# Shaping a minibinder for a tetratricopeptide repeat protein

A tyrosine, able both to pack against other side chains and to form hydrogen bonds, sits amid the helical binding site of this tetratricopeptide repeat protein from Adineta. Its partner here is a 92-residue helical minibinder. All structures, and all gains, losses and ties, are computed rather than measured.

Target: MGNYPKALSSHEKALEIRQQSLPPNHPNLAMSYNNIGLVYENMGNYSKARTFYEYAIQIGEQSLASNHPNLQNYRNNLEDVKNK

Starting binder: SKLRRAFLEFLQALFRIFLVLVKIEDIEVKLKFFDIVYDAHQEGKSAEELERELEEHLEENRGKMSEEDYQLLKRLIGKLAQAYREYQEAAQ

Co-folded model of the target and the binder:
Amino acid sequence: MGNYPKALSSHEKALEIRQQSLPPNHPNLAMSYNNIGLVYENMGNYSKARTFYEYAIQIGEQSLASNHPNLQNYRNNLEDVKNK
Amino acid sequence: SKLRRAFLEFLQALFRIFLVLVKIEDIEVKLKFFDIVYDAHQEGKSAEELERELEEHLEENRGKMSEEDYQLLKRLIGKLAQAYREYQEAAQ
Repeated sequence: MGNYPKALSSHEKALEIRQQSLPPNHPNLAMSYNNIGLVYENMGNYSKARTFYEYAIQIGEQSLASNHPNLQNYRNNLEDVKNK
Repeated sequence: SKLRRAFLEFLQALFRIFLVLVKIEDIEVKLKFFDIVYDAHQEGKSAEELERELEEHLEENRGKMSEEDYQLLKRLIGKLAQAYREYQEAAQ
């Protein structure tokens, strides 16, 4: 539980370094929404987790191949919380 | 489709806010921006109400950011509200 903010913070720092002036349609956009979903899931907020996982999937479907491992990961995360 | 494009543009506008928020160390302050957006979307709040709530939260936490980041966030909140309005119109 105490590492949840650090995990998001680490992703944010890596994204800032790599994404300073890049367009927001970069594939890391989907990863960022997925990571926000993970934060809400770890807090027990499954409704918000579902929504941010859905955002990640919709972005990923635009920018990634339909069988891309990252896109499958986002879908699996959604499935894990959908019934909660 | 027009609806999907408008929604993706809304998510892109929100992502630009997220990029500025990475400098804020207080995670609860950062998450509240996302909470406000989630609630507005889920409850069908107007773009004007969404903008007002985000600006109020920004003002409450002005001391946790540089003046430069505050002004940037203020502009980006306006752009997010416009993108949200366009998304709502496309969804009708």

Every change is made in the binder, and each design is built from and compared with the current lead, initially the starting binder.

## The helical face around target I36

Q: Where does a design with L to Q at position 14, F to N at 34, Y to M at 38 and H to V at 41 stand against the current lead?

A: Far behind in predicted binding, with no reliable pose. Binder L14 originally rests on target Y33, and F34 on target I36 and F52, so polar replacements probably suit these greasy surfaces poorly. Binder Y38 also covers target S47, K48 and T51, and H41 hydrogen-bonds to target Y55, so blame cannot be assigned.

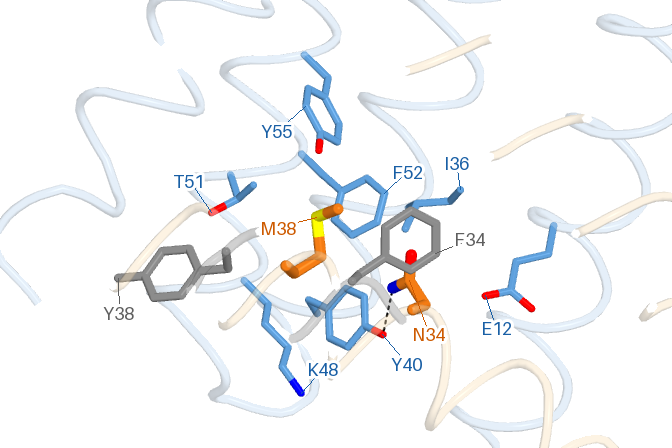
Y to M at 38 and F to N at 34 near target I36, K48 and F52, with old side chains gray, new ones orange and target residues blue. Here and below, any dashes link polar atoms that lie close in one sampled model; the discussion ignores those that don't recur across predictions.

Q: True or false: E to M at position 9, F to A at 15, F to W at 18 and L to A at 31 strengthen predicted binding.

A: True, and this becomes the current lead. The pose shifts. Binder A15 lies against target L29 and Y33, giving up the phenylalanine's reach to L15, P24 and S32. Binder W18 keeps target S32 and I36, trading E12 and L15 for N35. Binder A31 retains target Y40 and M43 but loses V39, while position 9 makes no lasting contact. The alanines may let the helices settle closer, though no change is tested alone.

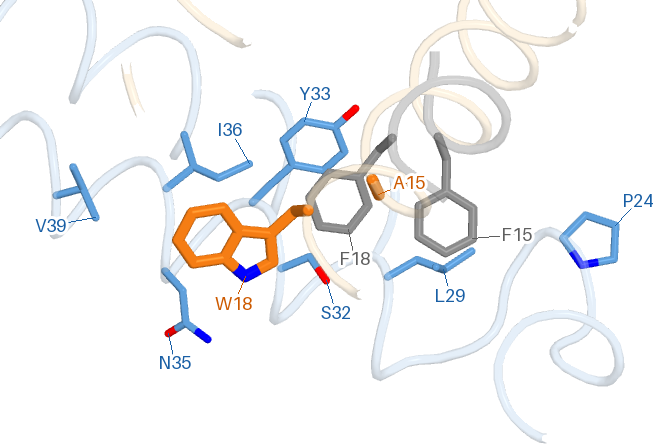
F to A at 15 and F to W at 18 near target L29, S32, Y33 and I36.

## Target Y40, K48 and the loop at L22

Q: Is the target expected to be held less tightly after L to Y at position 19, D to Y at 35, H to M at 41 and E to K at 68?

A: Yes, far less tightly, and no dependable pose emerges. In the current lead, binder D35 hydrogen-bonds to target Y40 and forms a salt bridge with K48, which uncharged tyrosine cannot reproduce. That may outweigh relieving binder E68's like-charge approach to target E12. Binder L19's packing on target Q19 and H41's light touch on target Y55 are also altered.

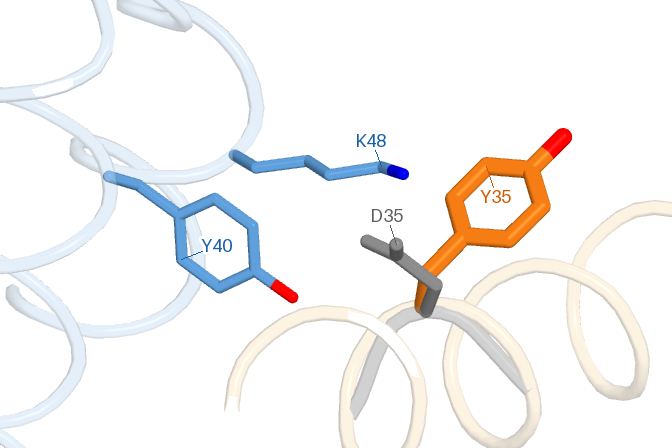
D to Y at 35, overlaid on the earlier pose beside target Y40 and K48.

Q: Do R to E at position 16, D to R at 35 and L to A at 76 make the binder stick better in the model?

A: No, predicted binding is much worse, with no trustworthy pose. Arginine at 35 would face target K48 with a like charge, a plausible penalty. The design also replaces binder R16, which hydrogen-bonds to the backbone of target Q19 and L22, and L76, which grazes target Q19.

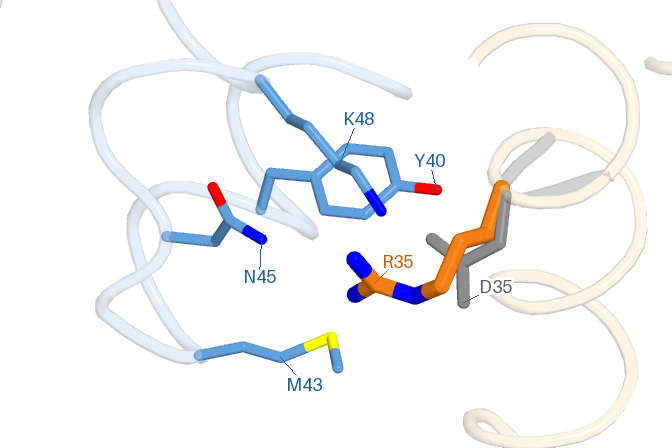
D to R at 35, overlaid on the earlier pose near target Y40 and K48.

Q: Is the binder improved by L to I at position 8, R to H at 16, I to V at 27 and Y to K at 38?

A: It appears not; computed binding drops sharply and the pose is uncertain. Binder L8 normally meets target Q58 and Q62, R16 the loop at target L22, I27 target V39, and Y38 target K48 and T51. Lysine at 38 may repel K48, but any of these changes could contribute.

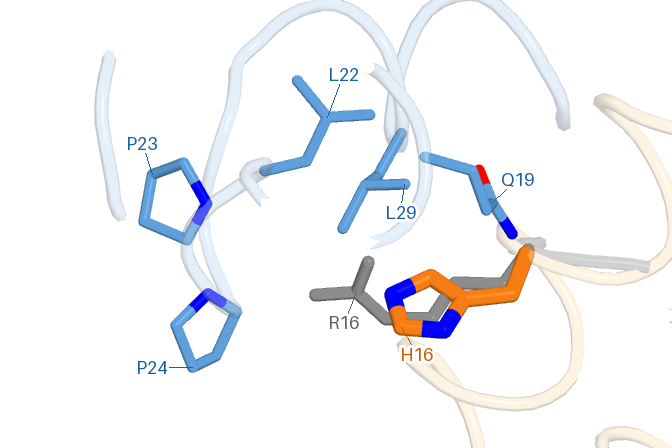
R to H at 16, overlaid on the earlier pose near target Q19, L22 and L29.

Q: Where do Q to H at position 12, R to Y at 16 and R to T at 75 leave the design?

A: About level in predicted binding, so the current lead stays. Binder H12 keeps glutamine's packing on target P24 and L29 and its bond to the P24 backbone, adding one to the N25 backbone. Binder Y16 exchanges arginine's hydrogen bonds for packing on target L22 and L29, suggesting those bonds are replaceable. Position 75 has no persistent contact either way.

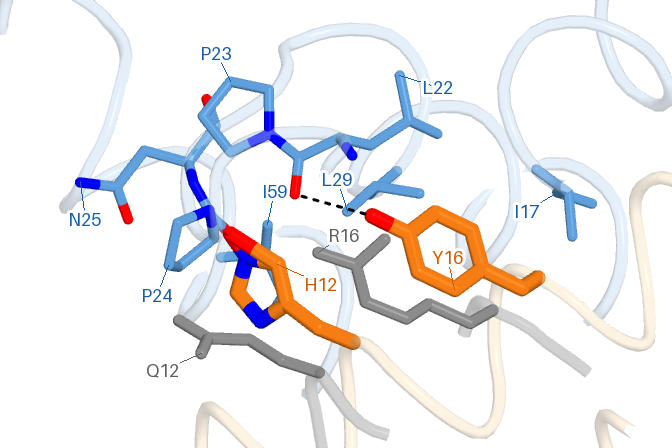
Q to H at 12 and R to Y at 16 near target L22, P24, N25 and L29.

## The flanks of the site, from target L29 to Y55

Q: True or false: L to F at position 8, F to P at 34 and Y to E at 38 strengthen modelled binding.

A: False; it weakens. Binder F8 trades target Q58 for P24 and I59, and E38 leaves target K48 to hydrogen-bond with Y55. However, binder P34 loses target Y40, and the bonds from binder D35's side chain to Y40 and A15's backbone to target Y33 disappear. Proline may distort the second helix.

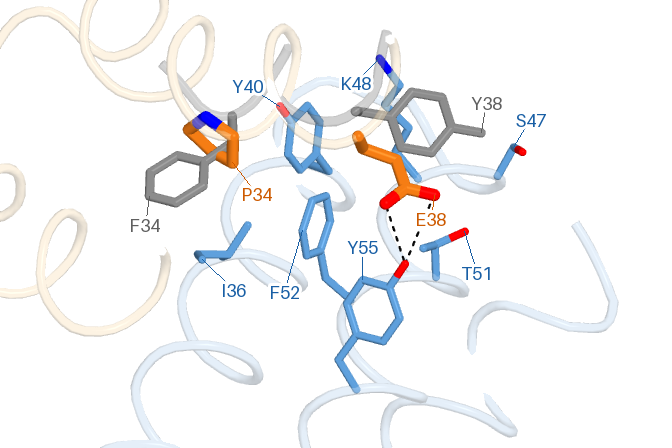
Y to E at 38 and F to P at 34 near target Y40, K48, F52 and Y55.

Q: Is a looser hold predicted after A to H at position 15, A to E at 31 and D to S at 35?

A: Yes, far looser, without a credible pose. The binder's alanines sit close enough for their backbones to hydrogen-bond with target Y33 and Y40. Since phenylalanine and leucine make those bonds in the starting binder, polarity may matter more than bulk here. Serine also removes the charge facing target K48.

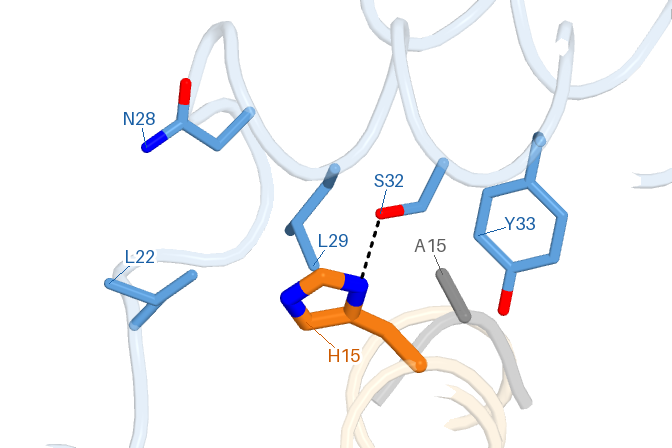
A to H at 15 near target L29, S32 and Y33.

Q: Would Q to K at position 12, Y to F at 38 and E to Q at 86 help the binder stick?

A: No, predicted binding is much worse. Binder K12 still touches target P24 and L29 but loses the bond to P24's backbone. Binder F38 keeps target K48 and T51, and position 86 makes no stable contact. These modest differences do not explain so large a fall.

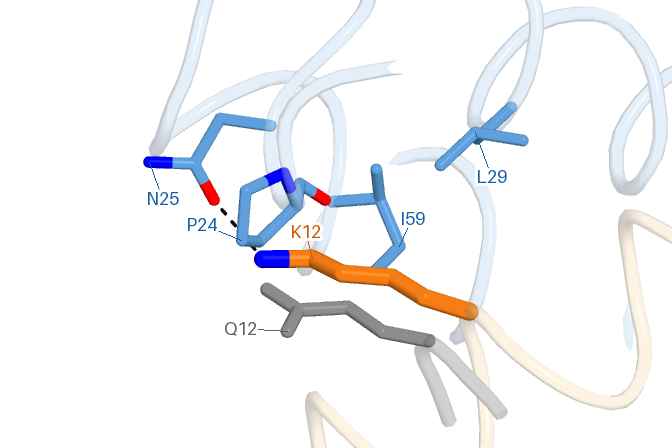
Q to K at 12 near target P24 and L29.

Q: Do R to L at position 4, L to M at 19 and H to F at 41 improve the binder?

A: It appears not; expected binding falls steeply and no pose is convincing. Binder R4 and H41 only brush target Q62 and Y55, respectively, while L19 packs against target Q19. Those contacts leave the loss unexplained.

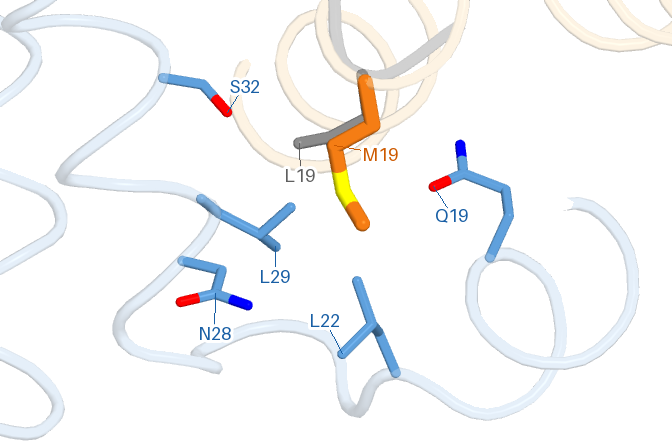
L to M at 19, overlaid on the earlier pose near target Q19, L22 and L29.

## Between target Y33 and Y55

Q: Where does a design with R to N at position 4, L to I at 11, D to A at 35 and L to S at 72 stand?

A: Far behind in computed binding, with no reliable pose. Binder L11 nestles among target Y33, Y55 and I59, where isoleucine's earlier branching may fit badly. Alanine also forfeits the salt bridge to target K48. The replaced binder R4 and L72 merely skim the target.

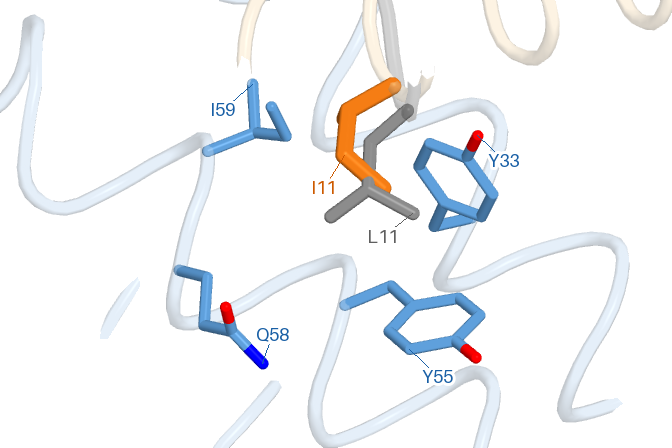
L to I at 11, overlaid on the earlier pose near target Y33, Y55 and I59.

Q: True or false: L to S at position 11, D to T at 35 and L to I at 72 strengthen predicted binding.

A: False; it becomes far weaker, and the pose is unresolved. Small, polar serine probably cannot fill leucine's place between the target tyrosines, and threonine offers target K48 no charge. Position 72, at the fringe by target Q19, seems a less likely cause.

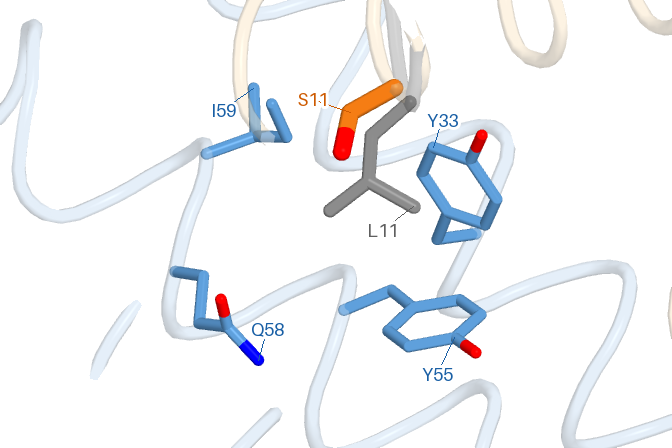
L to S at 11, overlaid on the earlier pose near target Y33, Y55 and I59.

Q: Does the modelled grip loosen with L to V at position 11, A to M at 31, Y to D at 38 and R to D at 75?

A: Yes, greatly. Binder V11 keeps leucine's partners, M31 trades target M43 for V39, and D38 replaces packing on target K48 and T51 with a salt bridge to K48. Position 75 still lacks a regular partner. Smaller side chains at 11 and 38 may pack less fully, but the contacts alone do not account for the drop.

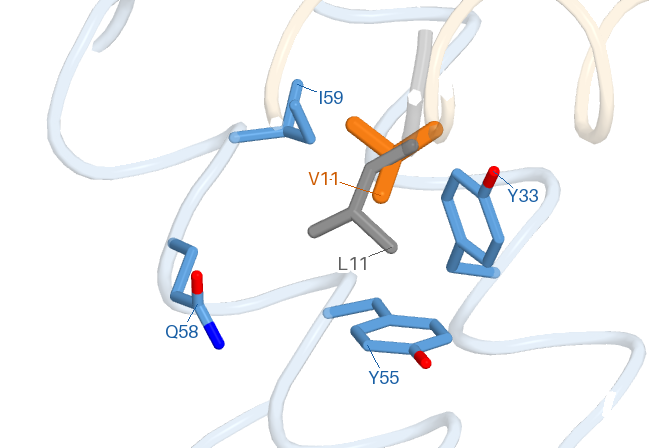
L to V at 11 near target Y33, Y55 and I59.

## The loop at target P24 and the helix before it

Q: Do R to K at position 16, W to A at 18, V to I at 22 and K to E at 23 make the binder stick better?

A: No, predicted binding stays roughly where it is, and the current lead remains. Binder K16 loses arginine's hydrogen bonds, and A18 keeps only target I36. Binder I22 and E23 graze the target around S10. New packing by binder L19 on target K13 and S32, and by binder L72 on target I17, may compensate.

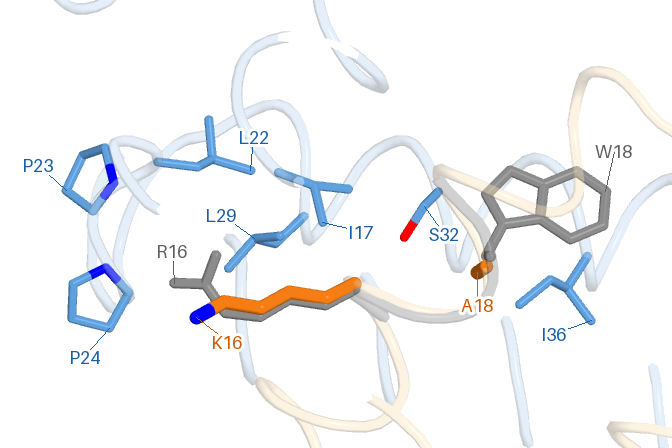
R to K at 16 and W to A at 18 near target L22, S32 and I36.

Q: Is the binder improved by Q to G at position 12, K to Q at 23 and R to F at 75?

A: It appears so in the prediction, and this becomes the current lead. Binder G12 gives up the bond to target P24 and only skims P24 and L29, while Q23 loses faint contacts with target H11 and L15. Binder F75 newly packs on target E12 and L15. Either that packing or extra room beside the loop could help.

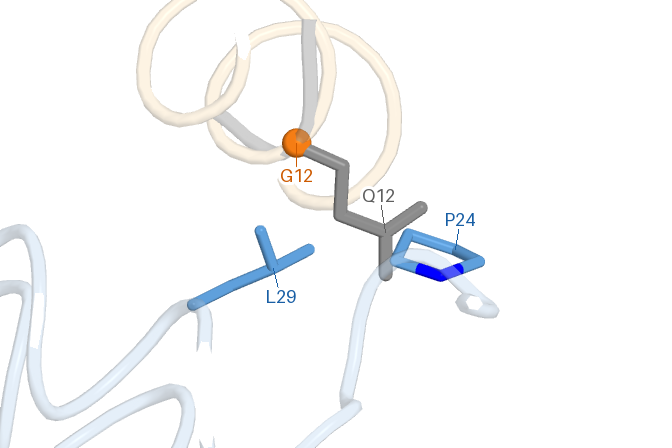
Q to G at 12 beside target P24 and L29, with the old binder overlaid on the new pose.

Q: Where do G to S at position 12, F to R at 75 and L to R at 76 leave the design?

A: Ahead in predicted binding, so all three carry forward. Binder S12 packs on target P24 while staying small. Restoring binder R75 drops the phenylalanine's contacts, which this design evidently can spare. Binder R76 exchanges packing on target L15 for a hydrogen bond to target R18's backbone. The credit cannot be divided.

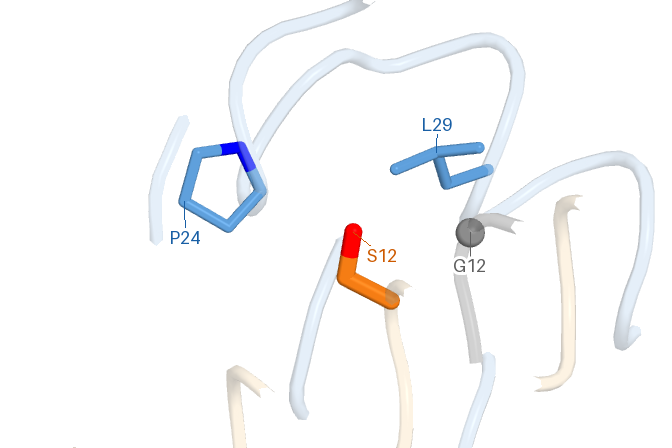
G to S at 12 near target P24 and L29.

## What the target wants

That last design is the best overall, predicted to bind far better than the start, with a confidently modelled interface.

Final binder: SKLRRAFLMFLSALARIWLVLVQIEDIEVKAKFFDIVYDAHQEGKSAEELERELEEHLEENRGKMSEEDYQLLKRRIGKLAQAYREYQEAAQ

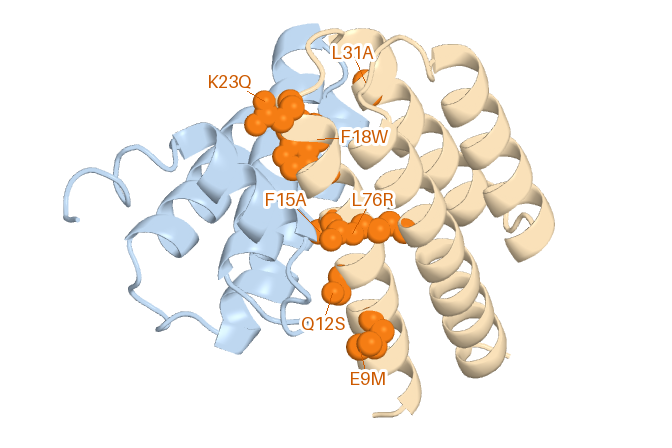
The whole final complex, with the target pale blue, the binder pale orange and side chains differing from the start as orange spheres.

The predictions favor a nonpolar core on the binder: L11 between target Y33 and Y55, L14 against Y33, and F34 against I36, Y40 and F52. They favor alanines at binder positions 15 and 31, whose backbones bond to target Y33 and Y40, and a small residue at 12 beside target P24. Binder W18 covers target S32, N35, I36 and V39, although one design ties without it.

At the edges, the predictions favor binder D35 paired with target Y40 and K48, and Y38 lying on K48 and T51. The fourth helix adds polar links from binder D69 and R76 to target R18, and from E68 to target Q19.

Every design replacing binder L11, F34, D35 or Y38 is predicted to bind worse, though always with other changes present. Keeping those residues is the safer course, as is avoiding polar groups in the core, proline at 34 and positive charge facing target K48.